User: The target is a DUF504 domain-containing protein from Flavobacteriia.

Target sequence: MDTTNFVQIEKEEVAGLHFPKEEVLEDTDLIAIRKADVNRAISLGNLEHYKVKIYFADDSGEKVVHTTIWAVTDVAIVLKQHVLIPTHRIIKLEI

Starting minibinder: NDQEAPEEKLFTPDQREFLRQMRKKMRGLMKKAKAGDEDAREKLELYQKVYRMIFQRWLAAAQ

The predicted pose of the binder on its target:
């Protein structure tokens, strides 16, 4: 997957974004890969010590944030300042 | 609510601070949702779900 066109933003900018209800991925294999990556992140815990890349799409387009993660659940990733990215809008998680 | 928050007994200071900040976020979203902000209402629902999942995970781990 080519992610070079994703707009890099800071985690503070995520708070103002609107996320559609629709699942961003159409390919069920990619959804399963994302689910496995999310589950691995939950298992690892303590991701606050190093930055990860989260590729996602809000209502305006494809974005990437490179930041630490405070908590992970199967429905959302929690960033610093308690900003959430819903998992159904995550395209790729690079840990 | 101290009466319904066992976090003082079971959770670490870092866990308690995280939960406190989540509740603060949810209070702000609730104010906006009551004022008619539909985006805030949707965010509040997601925050509430995440809060419950994390709380239950940490409660289970403390036992």
């Amino acid at each position: 997957m080519d992610t070079t066109n994703f707009v890099q933003i800071e985690k503070e900018e995520v708070a103002g974004l609107h996320f559609p209800k629709e699942e961003v991925l159409e390919d069920t294999d990619l959804i399963a890969i994302r689910k496995a990556d999310v589950n691995r992140a939950i298992s690892l815990g303590n991701l606050e010590h190093y930055k990860v890349k989260i590729y996602f799409a809000d209502d305006s387009g494809e974005k990437v944030v490179h930041t630490t993660i405070w908590a992970v659940t199967d429905v959302a990733i929690v960033l610093k300042q308690h900003v959430l990215i819903p998992t159904h809008r995550i395209i790729k998680l690079e840990i | 609510n101290d009466q319904e928050a066992p976090e003082e007994k079971l959770f670490t200071p870092d866990q308690r601070e995280f939960l406190r900040q989540m509740r603060k976020k949810m209070r702000g979203l609730m104010k906006k949702a009551k004022a008619g902000d539909e985006d805030a209402r949707e965010k509040l629902e997601l925050y509430q779900k995440v809060y419950r999942m994390i709380f239950q995970r940490w409660l289970a781990a403390a036992q």

Expert: All structures and outcomes here are computed predictions, untested by experiment.

User: The first trial makes the binder swaps M22T, L46F, M53Y and I54M. M22 touches target H82, L46 sits among target V75, A76, L84 and P86, and M53 and I54 meet target T73. Does this strengthen the binder's hold?

Expert: No, predicted binding gets much weaker. No reliable bound arrangement emerges, so there are no new contacts to identify a culprit. The starting design remains the current lead.

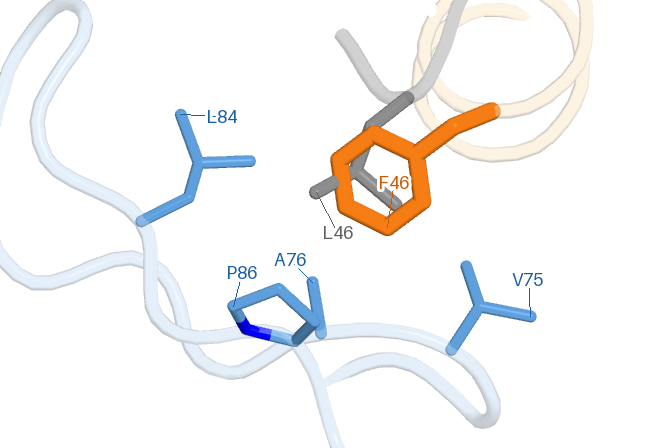
L46F beside target V75, A76, L84 and P86, with the old side chain gray, the new one orange and target residues blue. Here and below, any dashes link polar atoms that lie close in one sampled model; the discussion ignores those that don't recur across predictions.

User: Do K25S and V50S improve recognition? K25 rests against target H82, and V50 against target L84.

Expert: No, predicted recognition worsens. S25 still meets target H82, but S50 only grazes target T73, V75 and A76. A small polar side chain may suit this largely nonpolar patch poorly.

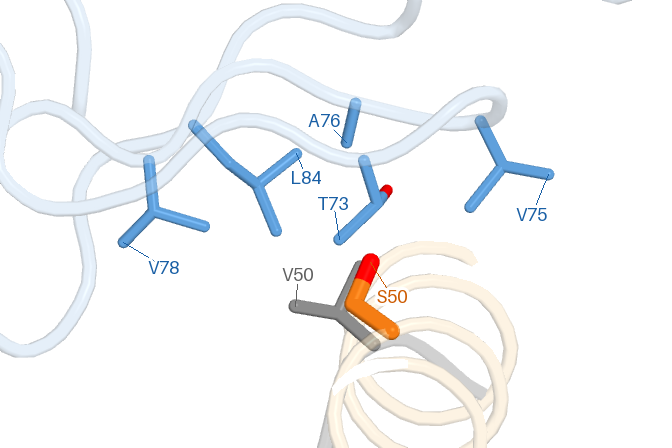
V50S with target T73, V75, A76, V78 and L84.

User: What does pairing K25S with L46A do to binding? The old residues touch target H82 and the target's V75, A76, L84 and P86 patch, respectively.

Expert: Predicted binding becomes much weaker, and the binder cannot be placed with confidence. Alanine probably leaves that hydrophobic patch uncovered, though K25S may contribute.

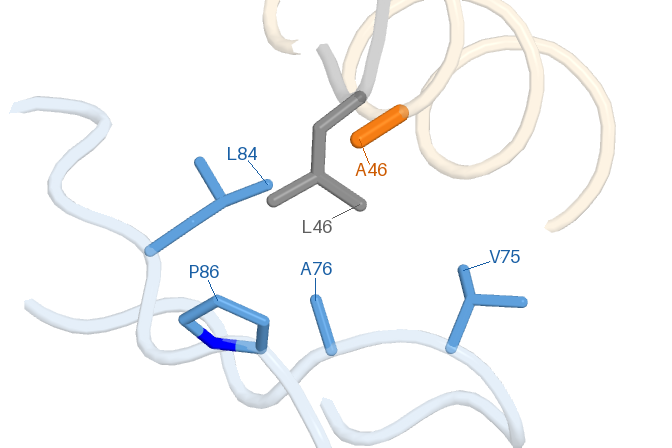
L46A with target V75, A76, L84 and P86.

User: Do K25L and D39N strengthen the hold? K25, on the second helix, touches target H82, while D39, on the third, hydrogen-bonds to target H18.

Expert: Yes, predicted binding strengthens, and this becomes the current lead. Both new residues keep those contacts. Binder F18 gains a backbone hydrogen bond to target H82, while binder K43 loses its bond to target L17 and binder V50 leaves target L84. These mixed shifts don't clearly explain the gain.

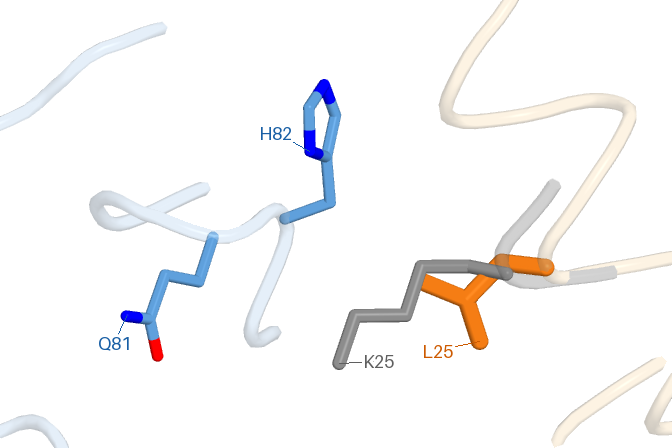
K25L with target Q81 and H82.

User: Do F18Q and Y47F improve recognition? F18 lies against target W70, V78 and H82. Y47 touches target H82 and L84 and hydrogen-bonds to the H82 backbone.

Expert: No, modelled recognition worsens. Q18 keeps target W70 and adds a hydrogen bond to H82, but loses V78. F47 keeps its packing without the hydroxyl's bond, and binder I54 leaves target T73. Losing the aromatic ring at 18 is a plausible cause, though it isn't isolated.

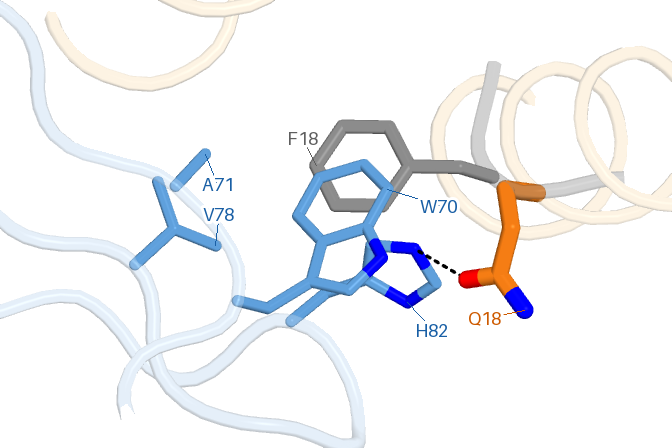
F18Q with target W70, A71, V78 and H82.

User: What consequence do Q21G and W58Y have? Q21 leans on target H82, and W58 has no lasting target contact.

Expert: Predicted binding becomes stronger, and both swaps join the current lead. G21 only brushes target H82, and Y58 stays off the interface. Removing the side chain at 21 might give that histidine room, but no new contact accounts for the gain.

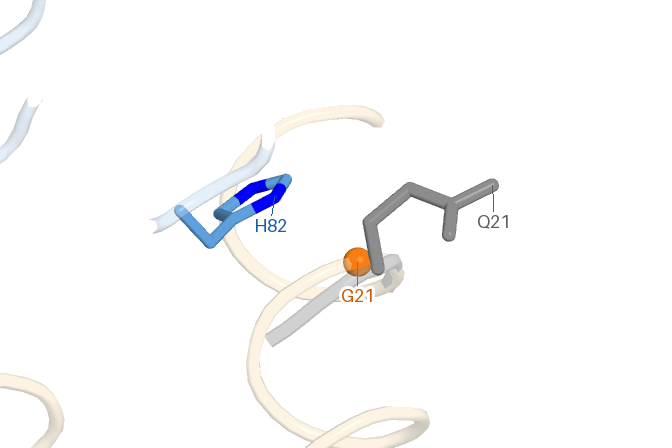
Q21G with target H82.

User: Do K9R, Y47A, K49E and M53Q tighten the hold? K9 has no steady partner, Y47 engages target H82 and L84, K49 skims target V75, and M53 covers target T73 and V75.

Expert: Yes, computed binding strengthens, and all four enter the current lead. R9 remains unengaged, and A47 hardly reaches target L84. E49 settles against target V75, Q53 keeps target T73 and hydrogen-bonds to D74, and binder L25 shifts from target H82 to L84. The new polar bond may help, but no swap can take sole credit. The tyrosine at 47 appears dispensable here.

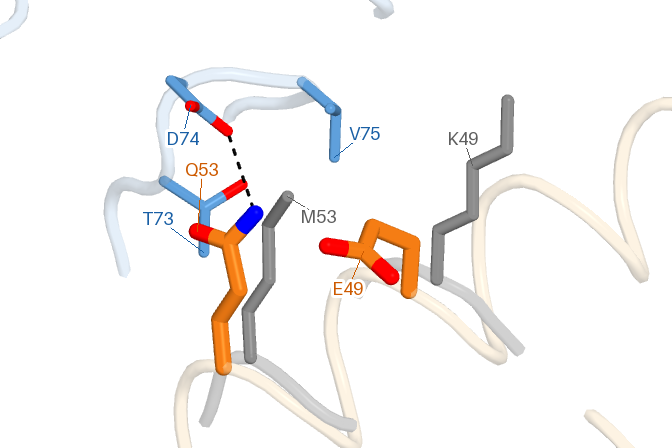
M53Q and K49E with target T73, D74 and V75.

User: Is recognition improved by E42R, L46E, V50A and R57L? E42 forms a salt bridge with target K21, L46 fills the hydrophobic patch, V50 skims its edge, and R57 hydrogen-bonds to the backbone of target V72.

Expert: No, predicted recognition worsens sharply. R42 trades the salt bridge for a bond to the target's F19 backbone. E46 retains only target P86, A50 makes glancing contact, and L57 disengages. Binder E49 also ends up near the like-charged target D74. Placing a charge on the hydrophobic patch and losing the arginine's bond probably both hurt.

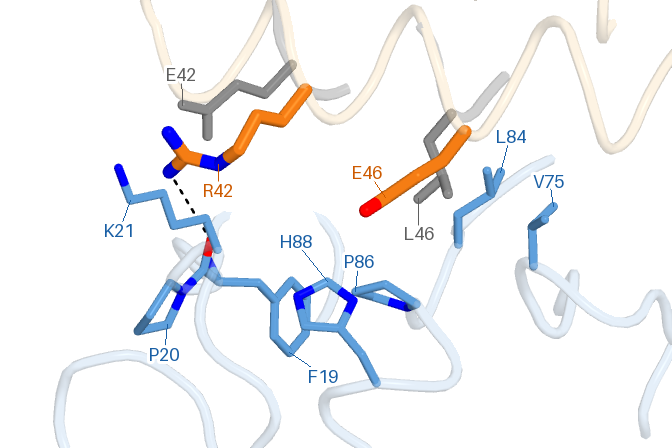
L46E and E42R with target F19, K21, V75, L84 and P86.

User: How do M22N and R57M affect binding? M22 touches target H82, and R57 bonds to the target's V72 backbone.

Expert: Binding is predicted to become much weaker. N22 hydrogen-bonds to the backbone of target Q81, while M57 merely grazes target V72. Binder F18 loses target A71, and binder L25 loses target L84. Methionine's side chain cannot donate arginine's hydrogen bond, a likely cost, although M22N may matter too.

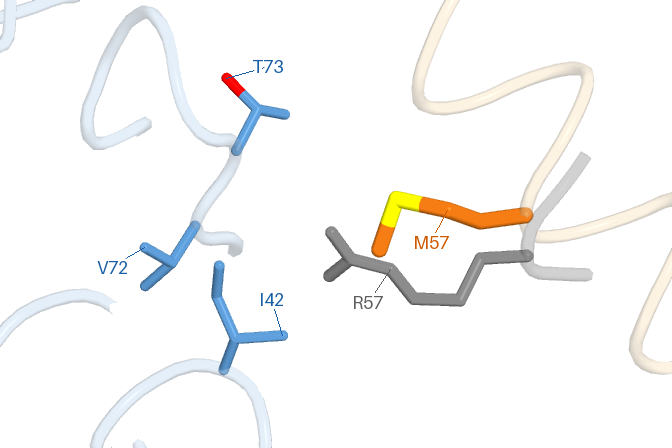
R57M with target I42, V72 and T73.

User: Do L25K, A47S, E49R and Q53M strengthen the hold? L25 and, faintly, A47 touch target L84. E49 meets target V75, and Q53 engages target T73 and D74.

Expert: No, predicted binding stays roughly where it was, and the current lead stands. K25 returns to target H82, S47 still skims target L84, and R49 keeps target V75. M53 covers target T73 and V75 without the D74 bond, and binder V50 regains target L84. These positions seem tolerant, even of a charge reversal, unless gains and losses cancel.

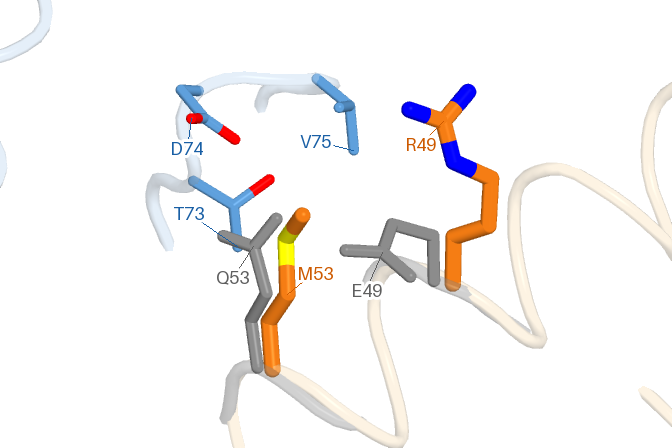
Q53M and E49R with target T73, D74 and V75.

User: Do L25I, L46Y, Q53K and R57V confer better recognition? The old residues contact, in order, target L84, the hydrophobic patch, T73 and D74, and the V72 backbone.

Expert: No, modelled recognition is far worse. I25 moves to target H82, Y46 loses target V75 and A76, and V57 has no stable partner. K53 gains a salt bridge with target D74 and binder V50 packs more fully, but these apparently cannot offset the losses at 46 and 57.

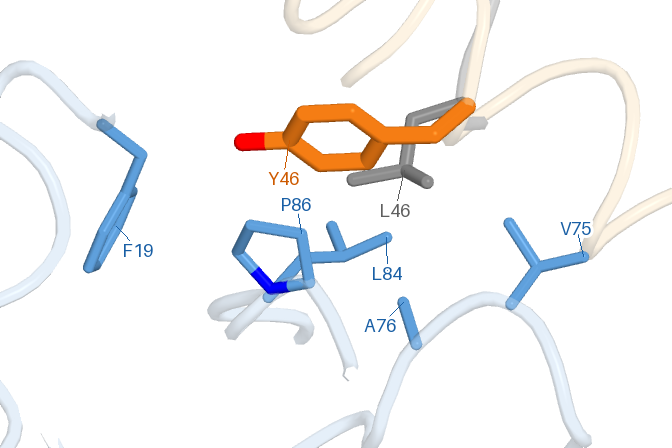
L46Y with target F19, V75, A76, L84 and P86.

User: What happens to binding with L46H and R57H, which replace the leucine on the hydrophobic patch and the arginine bonded to target V72?

Expert: Predicted binding becomes much weaker. H46 holds only target P86, and H57 makes no lasting contact. Histidine is probably too polar for the first site and too short for the second. A new salt bridge between binder E38 and target K21 doesn't rescue the design.

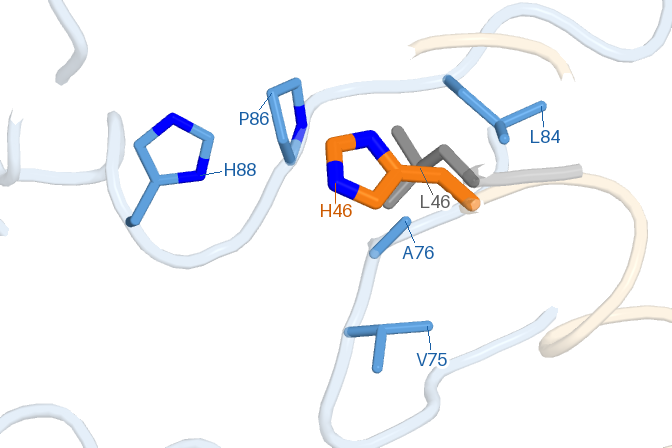
L46H with target V75, A76, L84, P86 and H88.

User: Do G21N, E42Q, V50L and R57S strengthen the hold? G21 brushes target H82, E42 pairs with target K21, V50 skims target T73, V75, A76 and V78, and R57 bonds to target V72.

Expert: No, computed binding gets weaker. N21 meets target H82, Q42 bonds to the target's F19 backbone, and L50 nestles against target T73, A76 and V78. However, the salt bridge and the arginine's bond disappear, binder F18 loses target W70, and binder L46 loses target A76. Those losses seem to outweigh the added packing.

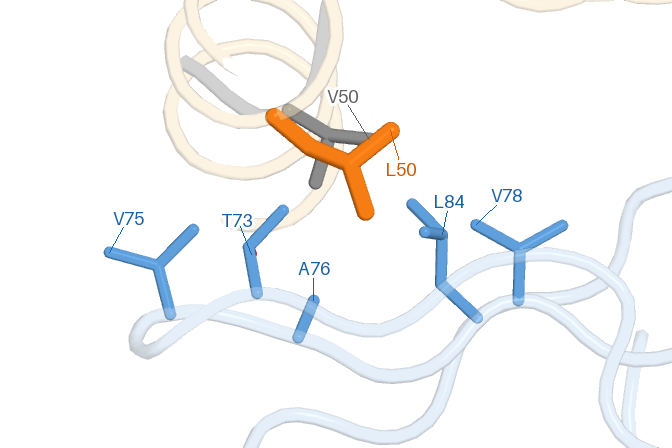
V50L with target T73, V75, A76, V78 and L84.

User: Does recognition improve with F18V, G21Q, M22L and L46Y? F18 spans target W70, A71, V78 and H82, G21 and M22 adjoin that histidine, and L46 covers the hydrophobic patch.

Expert: No, predicted recognition worsens. V18 scarcely reaches target W70 and A71, while Q21 picks up target W70 and L22 target V78. Y46 lies on target L84, P86 and H88, away from V75 and A76. The neighbours may only partly replace the ring at 18, and tyrosine again seems to fit less well than leucine.

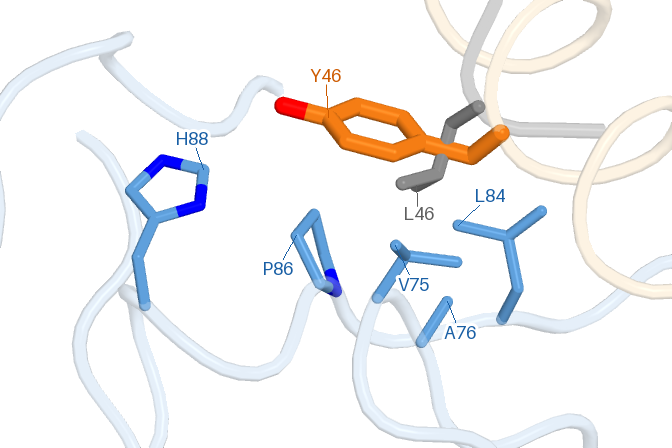
L46Y with target V75, A76, L84, P86 and H88.

User: What effect do L46M and R57V have, changing the residues on the hydrophobic patch and at the target's V72 backbone?

Expert: Modelled binding becomes weaker. M46 keeps target A76, L84 and P86 but loses V75, and V57 falls out of contact. The drop is milder than in the other trial containing R57V, suggesting that flexible, nonpolar methionine mimics leucine better than tyrosine does, though other swaps differ too.

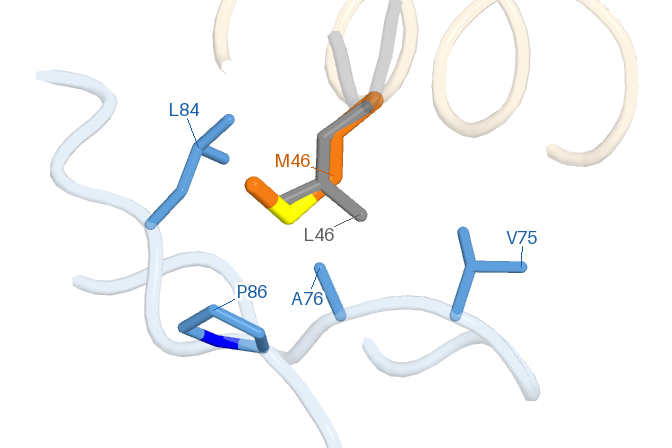
L46M with target V75, A76, L84 and P86.

User: Do M30L, K34Q, D37S and Y58W improve recognition? None of the old residues consistently touches the target.

Expert: No, predicted recognition is essentially unaffected, and the current lead stays. The new residues also remain off the interface. Restoring W58 without evident cost hints that Q21G mattered more in their earlier pairing, without proving it.

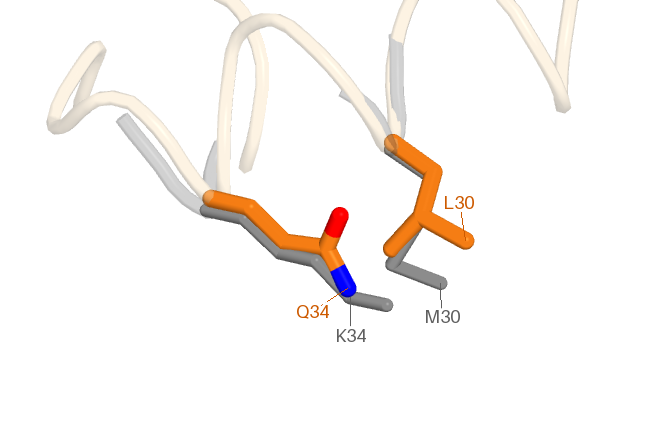
M30L and K34Q, with no target residue close enough to be drawn.

User: Which design is best overall?

Expert: The design from the seventh trial, carrying K9R, Q21G, K25L, D39N, Y47A, K49E, M53Q and W58Y. It is predicted to bind far better than the start, with a confidently modelled interface.

Final sequence: NDQEAPEERLFTPDQREFLRGMRKLMRGLMKKAKAGDENAREKLELAQEVYRQIFQRYLAAAQ

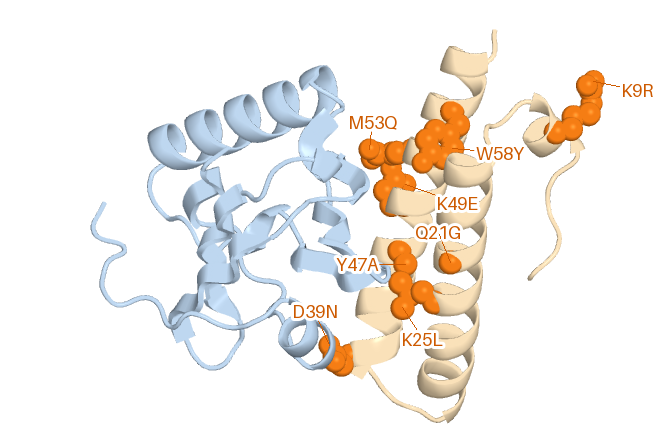
The final complex, with the target pale blue, the binder pale orange and side chains that differ from the start as orange spheres.

User: What does this target want from a binder?

Expert: The predictions favor three binder anchors: aromatic F18 against target W70, A71, V78 and H82, aliphatic L46 on target V75, A76, L84 and P86, and long R57 donating a hydrogen bond to the target's V72 backbone. Every trial replacing one fares worse, though always alongside other swaps, so their individual importance is inferred.

Around them, the favored design keeps nonpolar M22, V50 and I54, pairs acidic E42 with target K21, and bonds K43 to the backbone of target A15 and L17. Small residues are accommodated at binder positions 21 and 47, while 25, 49 and 53 appear to accept varied chemistry.

The predictions argue against removing the ring at 18, putting small polar residues at 22 or 50, shortening 57, or making 46 tiny, polar, charged or aromatic. In these trials, extra contacts elsewhere never make up for a lost anchor.